The target is a Haloarculaceae protein containing a winged helix-turn-helix DNA-binding domain of the HrcA transcription repressor type: MSPSPHSVLVTIVERTRETGEAVTAREIALAIDASEAALDEPIDALCACDLLEATARGYRPTVTAHELLALDVDFEDVLVVDVVEE

The starting binder is a 123-residue nanobody: QVQLQESGGGLVQAGGSLRLSCTTSGLTYRISILSWFRQAPGEEREFVGAIAKSSDDTDYADSVKGRFTISRDNAKNTFYLQMNSLKTEDTAVYYCAAGRGAGSRDAEDYDYWGQGTQVTVSS

Predicted starting complex, target first:
């Protein structure tokens, strides 16, 4: 099963909120019951849209990601069109 | 194409210091982590440490923490491994690597590798 970028981002935000730590691809894969290979594309998309930051200790949501999730907007529109409600 | 090249290896006495350099070229946007590994004869490659490509965030193996430091000079496309208080067990071939594997210490998650530079620590 190929996880959506939205489900991956929500998972990372939740785990980061719980632990205060960056989250590895292995940890994400375990949390959503997917392979690490299945995460390559959603993670690339999230990084390209400035919703995730890759650090030496794992992935961390950006301020943009937190702001986006706080807004009631269509997540798919953000990934395809860089639309940020003003 | 992505290329990595190590330099700075050599022979050093225990308690001494040595700085390795890894010059990079052709890094793509998918590469986010730069790392050092080492391999002693007859052993598997061992993670030494990593630095994020775009920040100063670092991670170190417990065996080198407090003795080794990774830094980066983006103007020179080079990152460094400063090794202090060297021990004979630090003797190995040191490799630099680049990959997308944020938080990974597994060599298999790194796509690009240098040729290695020998570090020998004598007592």
């Amino acid at each position: 099963m190929s996880p959506s970028p939205h489900s991956v981002l929500v998972t990372i935000v939740e785990r980061t909120r719980e632990t205060g730590e960056a989250v590895t691809a292995r940890e994400i894969a375990l949390a959503i019951d997917a392979s690490e290979a299945a995460l390559d594309e959603p993670i690339d998309a999230l990084c390209a849209c400035d919703l995730l930051e890759a650090t030496a200790r794992g992935y961390r949501p950006t301020v943009t990601a937190h702001e986006l999730l706080a807004l009631d907007v269509d997540f798919e529109d953000v990934l395809v069109v860089d639309v940020v409600e003003e | 194409q992505v290329q990595l090249q190590e330099s700075g290896g050599g022979l050093v006495q225990a308690g001494g210091s040595l700085r390795l350099s890894c010059t990079t070229s052709g890094l793509t946007y998918r590469i986010s982590i730069l790392s050092w590994f080492r391999q002693a004869p007859g052993e598997e490659r061992e993670f030494v440490g990593a630095i994020a490509k775009s920040s100063d965030d670092t991670d170190y193996a417990d065996s080198v923490k407090g003795r080794f430091t990774i830094s980066r000079d983006n103007a020179k496309n080079t990152f460094y491994l400063q090794m202090n208080s060297l021990k004979t067990e630090d003797t190995a071939v040191y490799y630099c690597a680049a990959g997308r594997g944020a938080g990974s210490r597994d060599a298999e998650d790194y796509d690009y590798w240098g040729q290695g530079t020998q570090v020998t620590v004598s007592s």

Numbering runs sequentially along each chain, with no antibody scheme. All structures and binding changes here are computed, and none is confirmed by measurement.

The site has two parts. The target's helices present Ala25, Arg26 and an acidic patch of Glu36, Asp40, Glu41 and Asp44, while Glu53 to Tyr59 form two strands joined by a loop at Ala56 and Arg57. In the starting design, our initial reference, the binder's Arg30 and Arg100 pair with the acidic patch, CDR2 lies along target residues 55 to 57, and CDR3 spans both parts.

The mutant combining R100N and G103P in CDR3 is predicted to be strongly unfavorable. In the reference, Arg100 forms salt bridges with the target's Asp40 and Asp44, and Gly103 makes a backbone hydrogen bond to its Ala56. Asparagine lacks the charge and proline the amide hydrogen, so either could explain why no reliable pose emerges.

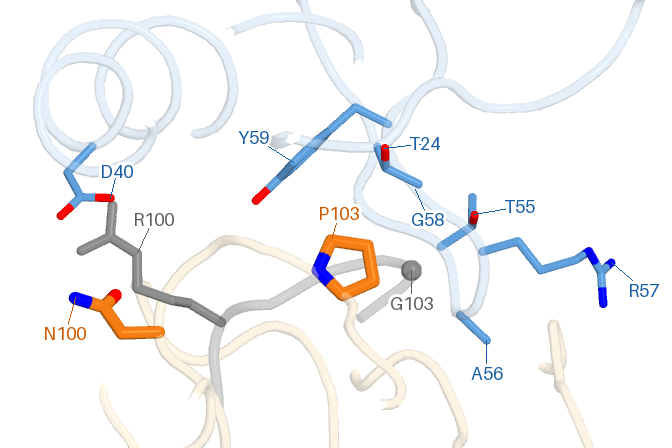
G103P and R100N, with old side chains in gray, new ones in orange, and target residues including Asp40, Ala56 and Tyr59 in blue. Dashes in these pictures mark polar contacts in a single prediction; only those that persist from model to model count as bonds in the text.

With A52I and R100N, the modelled interaction is greatly weakened, and the binder cannot be placed with confidence. Arg100's charge is again missing, and isoleucine may crowd the spot where the small Ala52 of CDR2 meets the target's Thr55.

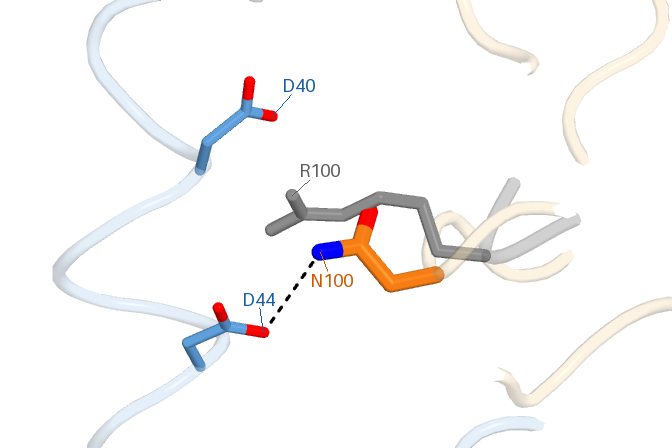
R100N beside target Asp40 and Asp44.

For A52P with D59N, the expected affinity is far below the reference's. Ala52 rests against the target's Thr55, and Asp59 against its Ala56 and Arg57. Proline may distort CDR2, but there is no trustworthy pose to show it.

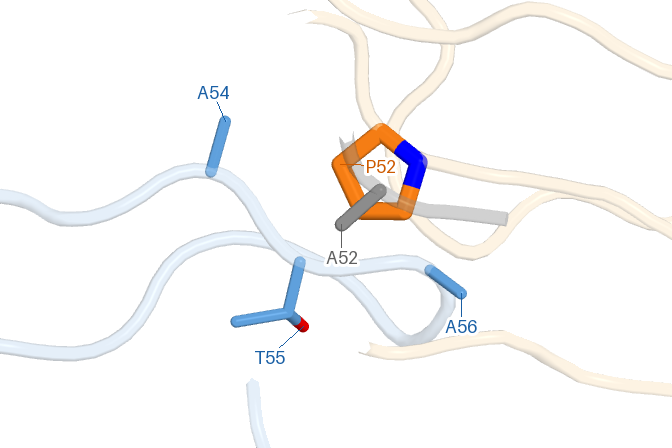
A52P with target Ala54, Thr55 and Ala56.

On D59Y with A102K, the computed verdict is strongly unfavorable. Ala102 normally nestles among the target's Ala54, Gly58 and Tyr59, where lysine probably lacks room, and tyrosine at binder position 59 adds bulk beside the target loop. The binding mode is left unresolved.

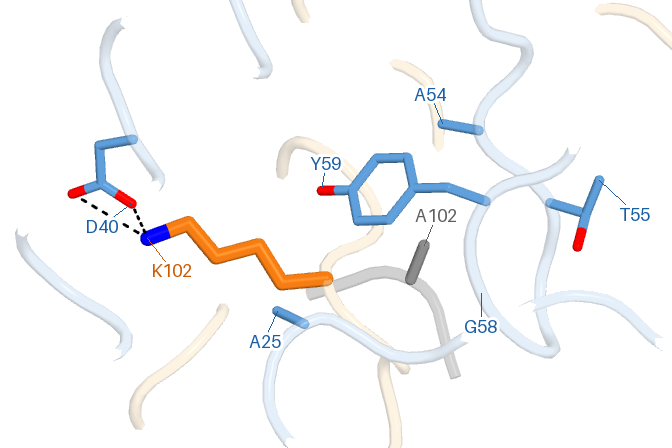
A102K among target Ala54, Gly58 and Tyr59.

In the I33L and D106E mutant, the predicted interaction is about preserved. Leu33 in CDR1 contacts the target's Ala56 where isoleucine met Thr55, while Glu106 only grazes the target's Arg26, the aspartate's salt-bridge partner. Binder Asp57 trades its salt bridge to target Arg57 for a bond to that residue's backbone and contact with Ala56, and Arg100 stops packing against target Asp40. Gains and losses seem to cancel, and the reference stays.

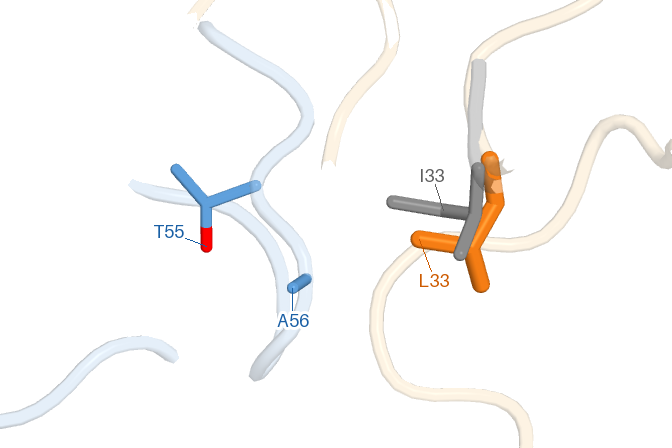
I33L next to target Thr55 and Ala56.

I33F with D59P has a much lower predicted affinity and no dependable pose. Both original side chains lie against the target's Thr55 to Arg57 stretch. An aromatic ring may be too large there, or proline may disturb the binder's backbone.

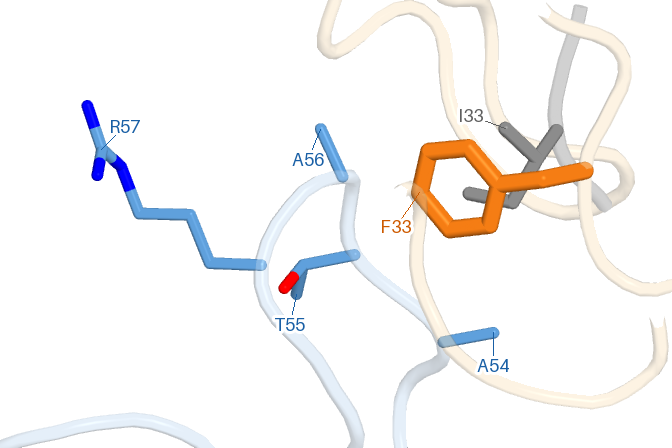
I33F facing target Ala54 through Arg57.

For D59S with G103L, the prediction is again strongly unfavorable, with the docking uncertain. Serine offers the target loop less surface than Asp59 does, and leucine puts a bulky side chain where Gly103 approaches the target's Ala56 backbone to backbone.

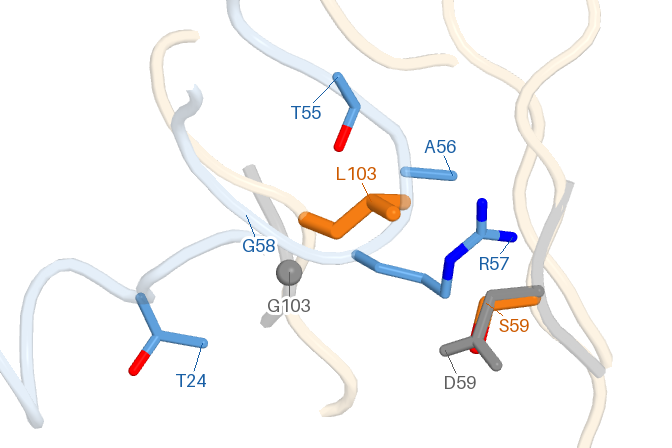
G103L and D59S, laid onto the reference pose, near target Thr24, Ala56 and Arg57.

With I33A and A102P, the modelled interaction is weakened, and no convincing pose is found. Alanine may not reach the target's Thr55 as Ile33 does, while proline constrains CDR3 where Ala102 fits against the target's strands.

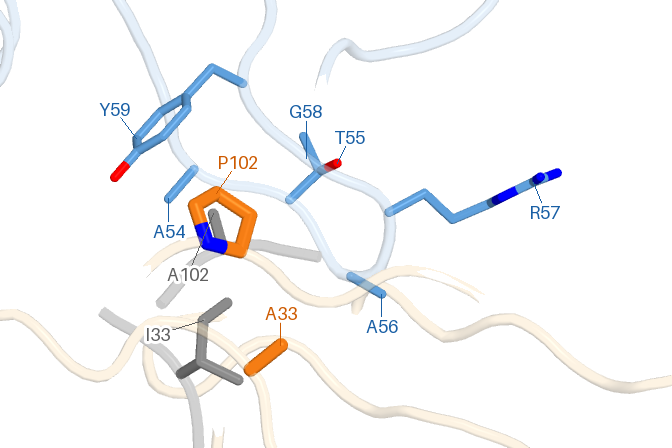
A102P and I33A along target Ala54 through Tyr59.

The I33V and D57E mutant is expected to bind less tightly than the reference. Binder Asp57 touches the target's Thr55, bonds to its Ala56 backbone and pairs with its Arg57. An extra methylene could misalign all this, and valine shortens the side chain facing Thr55, though the new contacts cannot be assigned.

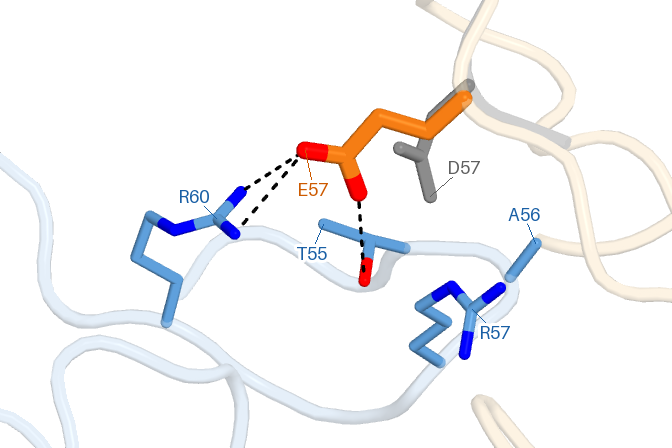
D57E with target Thr55, Ala56, Arg57 and Arg60.

On R100D with G103T, the computed call is strongly unfavorable. Aspartate replaces Arg100's attraction to the target's Asp40 and Asp44 with likely repulsion, and threonine adds a branched side chain at Gly103's close approach to the target loop. No pose is well supported.

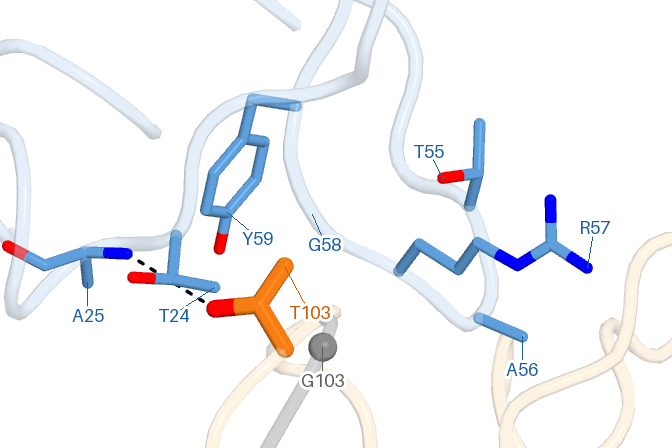
G103T near target Thr24, Ala56 and Gly58.

With S54R and S55I in CDR2, the predicted interaction is strengthened. Ser55 only brushes the target's Glu53, whereas Ile55 packs against both Glu53 and Thr55, polar residues that still offer carbon surface to a hydrophobic partner. Neither serine nor arginine at binder position 54 makes a lasting contact. Ile55 is the likelier contributor, though added positive charge may suit this acidic target. Both substitutions pass into the new reference.

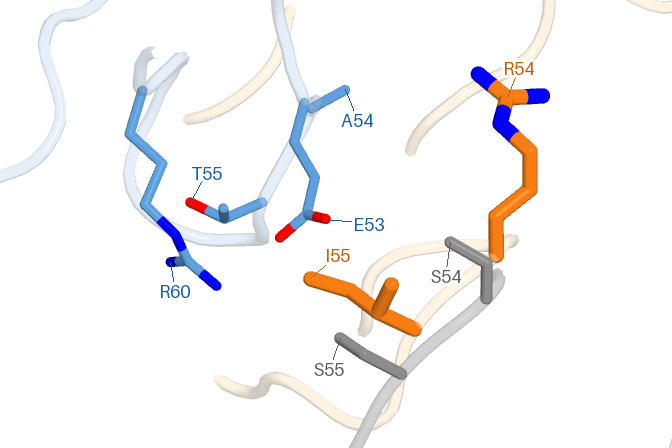
S55I and S54R by target Glu53, Ala54 and Thr55.

For T58R with G103A, the expected affinity is far below that of this reference, and the pose is uncertain. Thr58 bonds to the target's Arg57 through its own backbone, which arginine could in principle also do. That casts suspicion on even a methyl at position 103, without isolating it.

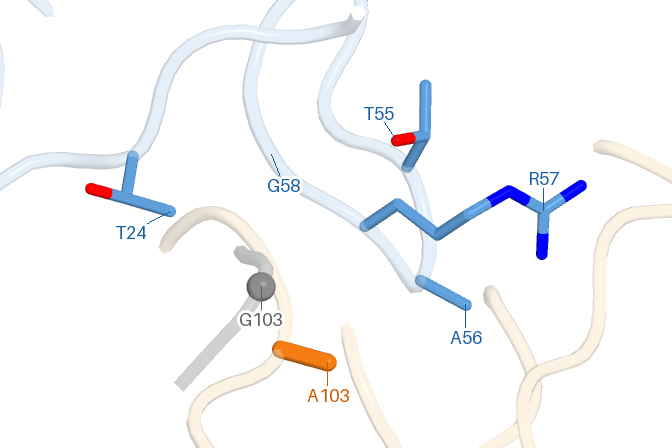
G103A beside target Thr24, Ala56 and Arg57.

For I33L with G101Y, the prediction is strongly favorable. Gly101 hardly reaches the target's Tyr59, but Tyr101 extends to the helices, lying against Ala25 and Glu36 and hydrogen bonding to Asp40. Leu33 turns glancing contacts with the target's Thr55 and Ala56 into packing against Ala56, while binder Asp57 loses its packing with Thr55. Since I33L was earlier part of a neutral pair, the tyrosine probably supplies most of the gain. This mutant becomes the reference.

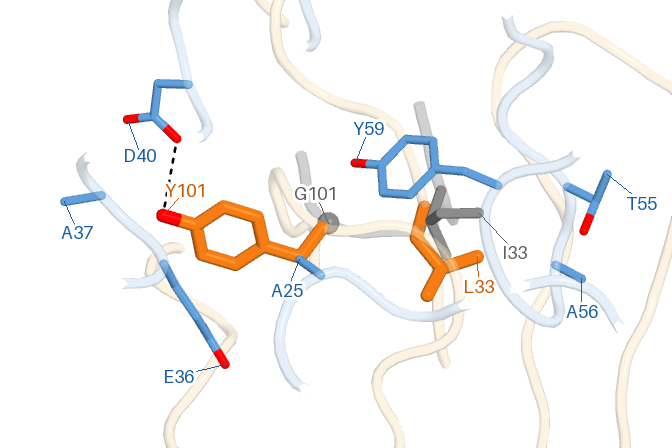
G101Y and I33L with target Ala25, Glu36, Asp40 and Ala56.

In the D59P and Y101F mutant, the modelled interaction is greatly weakened. Phe101 keeps the ring's contacts and adds packing with the target's Asp40 and Ile43, but has no hydroxyl to bond with Asp40. Pro59 still lies against the target loop, yet the salt bridge that Asp59 makes to Arg57 in the reference is gone, as is binder Asp57's bond to target Ala56. Packing apparently cannot replace these polar links.

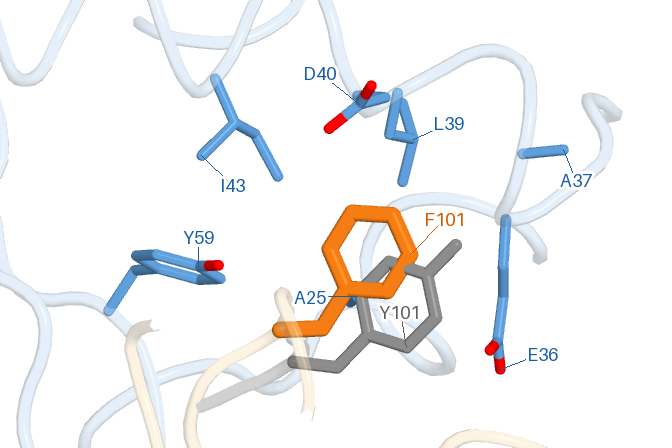
Y101F among target Ala25, Glu36, Asp40 and Ile43.

A102Y with G103S has a far lower computed affinity and no credible pose. In the reference, Ala102 and Gly103 bond through their backbones to the target's Tyr59 and Ala56. Larger side chains plausibly hold this stretch of CDR3 off the surface.

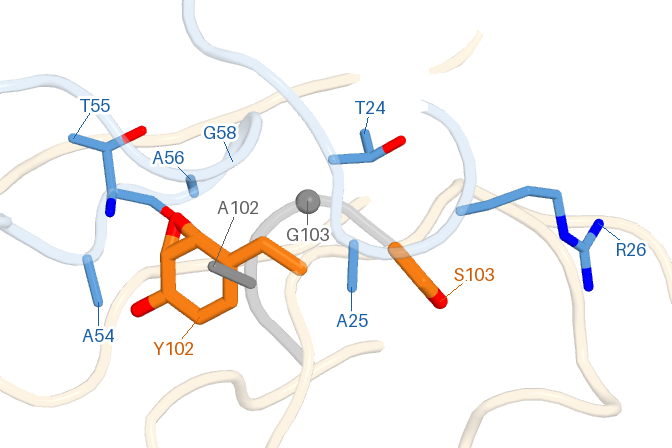
A102Y and G103S near target Thr24, Arg26, Ala54 and Ala56.

On R30H with A102V, the predicted effect is strongly unfavorable. Arg30 in the reference forms salt bridges with the target's Asp40, Glu41 and Asp44, whereas the shorter, mostly neutral histidine holds no steady contact. Val102 still meets the target's Gly58 and Tyr59, but loses Ala54 and the backbone bond to Tyr59. Binder Asp57 regains contact with Thr55, evidently too little to compensate.

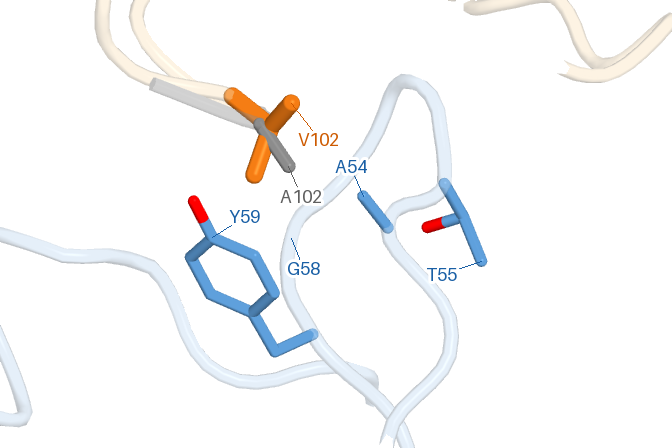
A102V against target Ala54, Gly58 and Tyr59.

With A52H and D106K, the computed interaction is much weaker and the binder's placement unclear. Histidine is probably too large for Ala52's place against the target's Thr55, and lysine brings a like charge to the target's Arg26, the partner of Asp106.

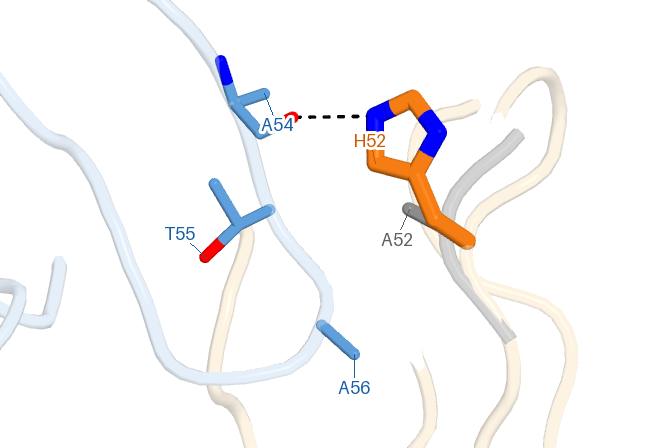
A52H beside target Ala54, Thr55 and Ala56.

For I55Y with D59N, the expected affinity is about the same, and the reference is kept. Tyr55 covers the target's Glu53 and Ala54 instead of Glu53 and Thr55. Asn59 retains its packing and replaces the salt bridge to target Arg57 with a hydrogen bond. The binder's Ala52 and Asp57 gain packing, while Gly103 loses its bond to target Ala56 and Asp109 its salt bridge to target Arg26. This tolerance of asparagine suggests that proline was the greater problem in the A52P and D59N mutant.

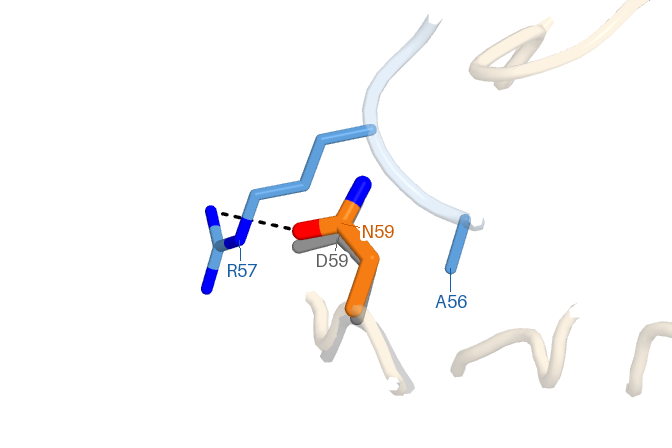
D59N with target Ala56 and Arg57.

For S32D with G103N, the computed verdict is strongly unfavorable. Ser32 skims the target's Ala54 and Tyr59, while Asp32 packs against the first and hydrogen bonds to the second, and Tyr101 gains a bond to the target's Glu36 backbone. Asn103 touches the target's Thr24 but gives up the bond to Ala56, with which binder Asp59 also loses contact. The contacts alone do not explain so large a drop. Backbone strain or the cost of burying a carboxylate may contribute.

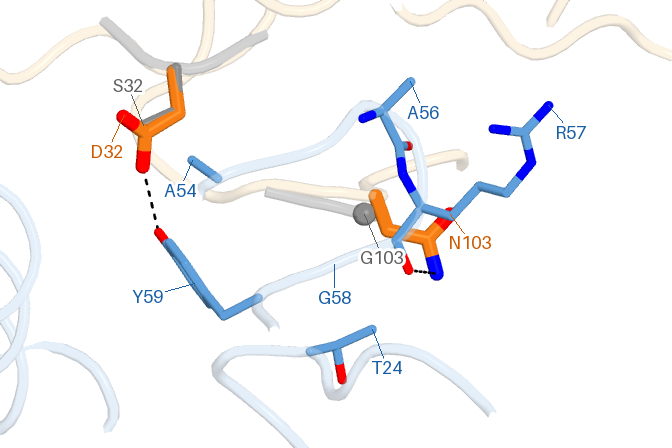
G103N and S32D with target Thr24, Ala54, Ala56 and Tyr59.

The best design overall carries I33L, S54R, S55I and G101Y, and is predicted to bind far better than the start, through an interface modelled with moderate confidence: QVQLQESGGGLVQAGGSLRLSCTTSGLTYRISLLSWFRQAPGEEREFVGAIAKRIDDTDYADSVKGRFTISRDNAKNTFYLQMNSLKTEDTAVYYCAAGRYAGSRDAEDYDYWGQGTQVTVSS

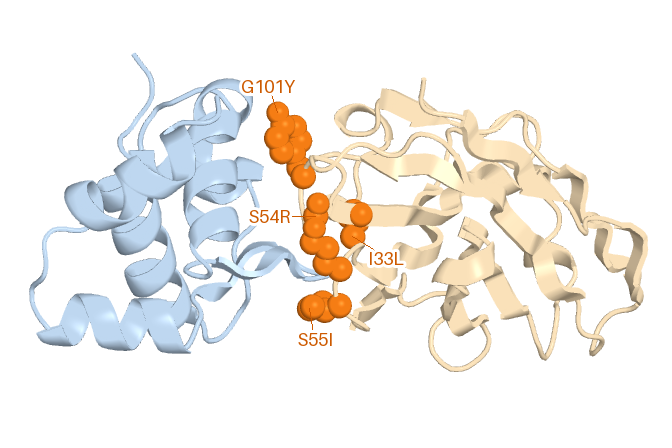
The final complex, with the target in pale blue, the binder in pale orange and the substituted side chains as orange spheres.

Because the substitutions come in pairs, preferences at single positions are inferences. Against the target's helices, the predictions favor arginines at binder positions 30 and 100 for the acidic patch, aspartate at 106 for Arg26, and a tyrosine at 101 that both packs and bonds to Asp40. Along the target's strands and loop, they favor leucine at binder position 33, a sizeable hydrophobic side chain at 55 (tested alongside Arg54), aspartate at 57, and aspartate or asparagine at 59. They also favor keeping the binder's Ala52, Ala102 and Gly103 small, with the glycine probably valued for size or flexibility, since its hydrogen bond can be lost at little net cost. The changes to avoid are bulk at those three positions, proline in the contact segments, and removal or reversal of the charges at 30, 100 and 106.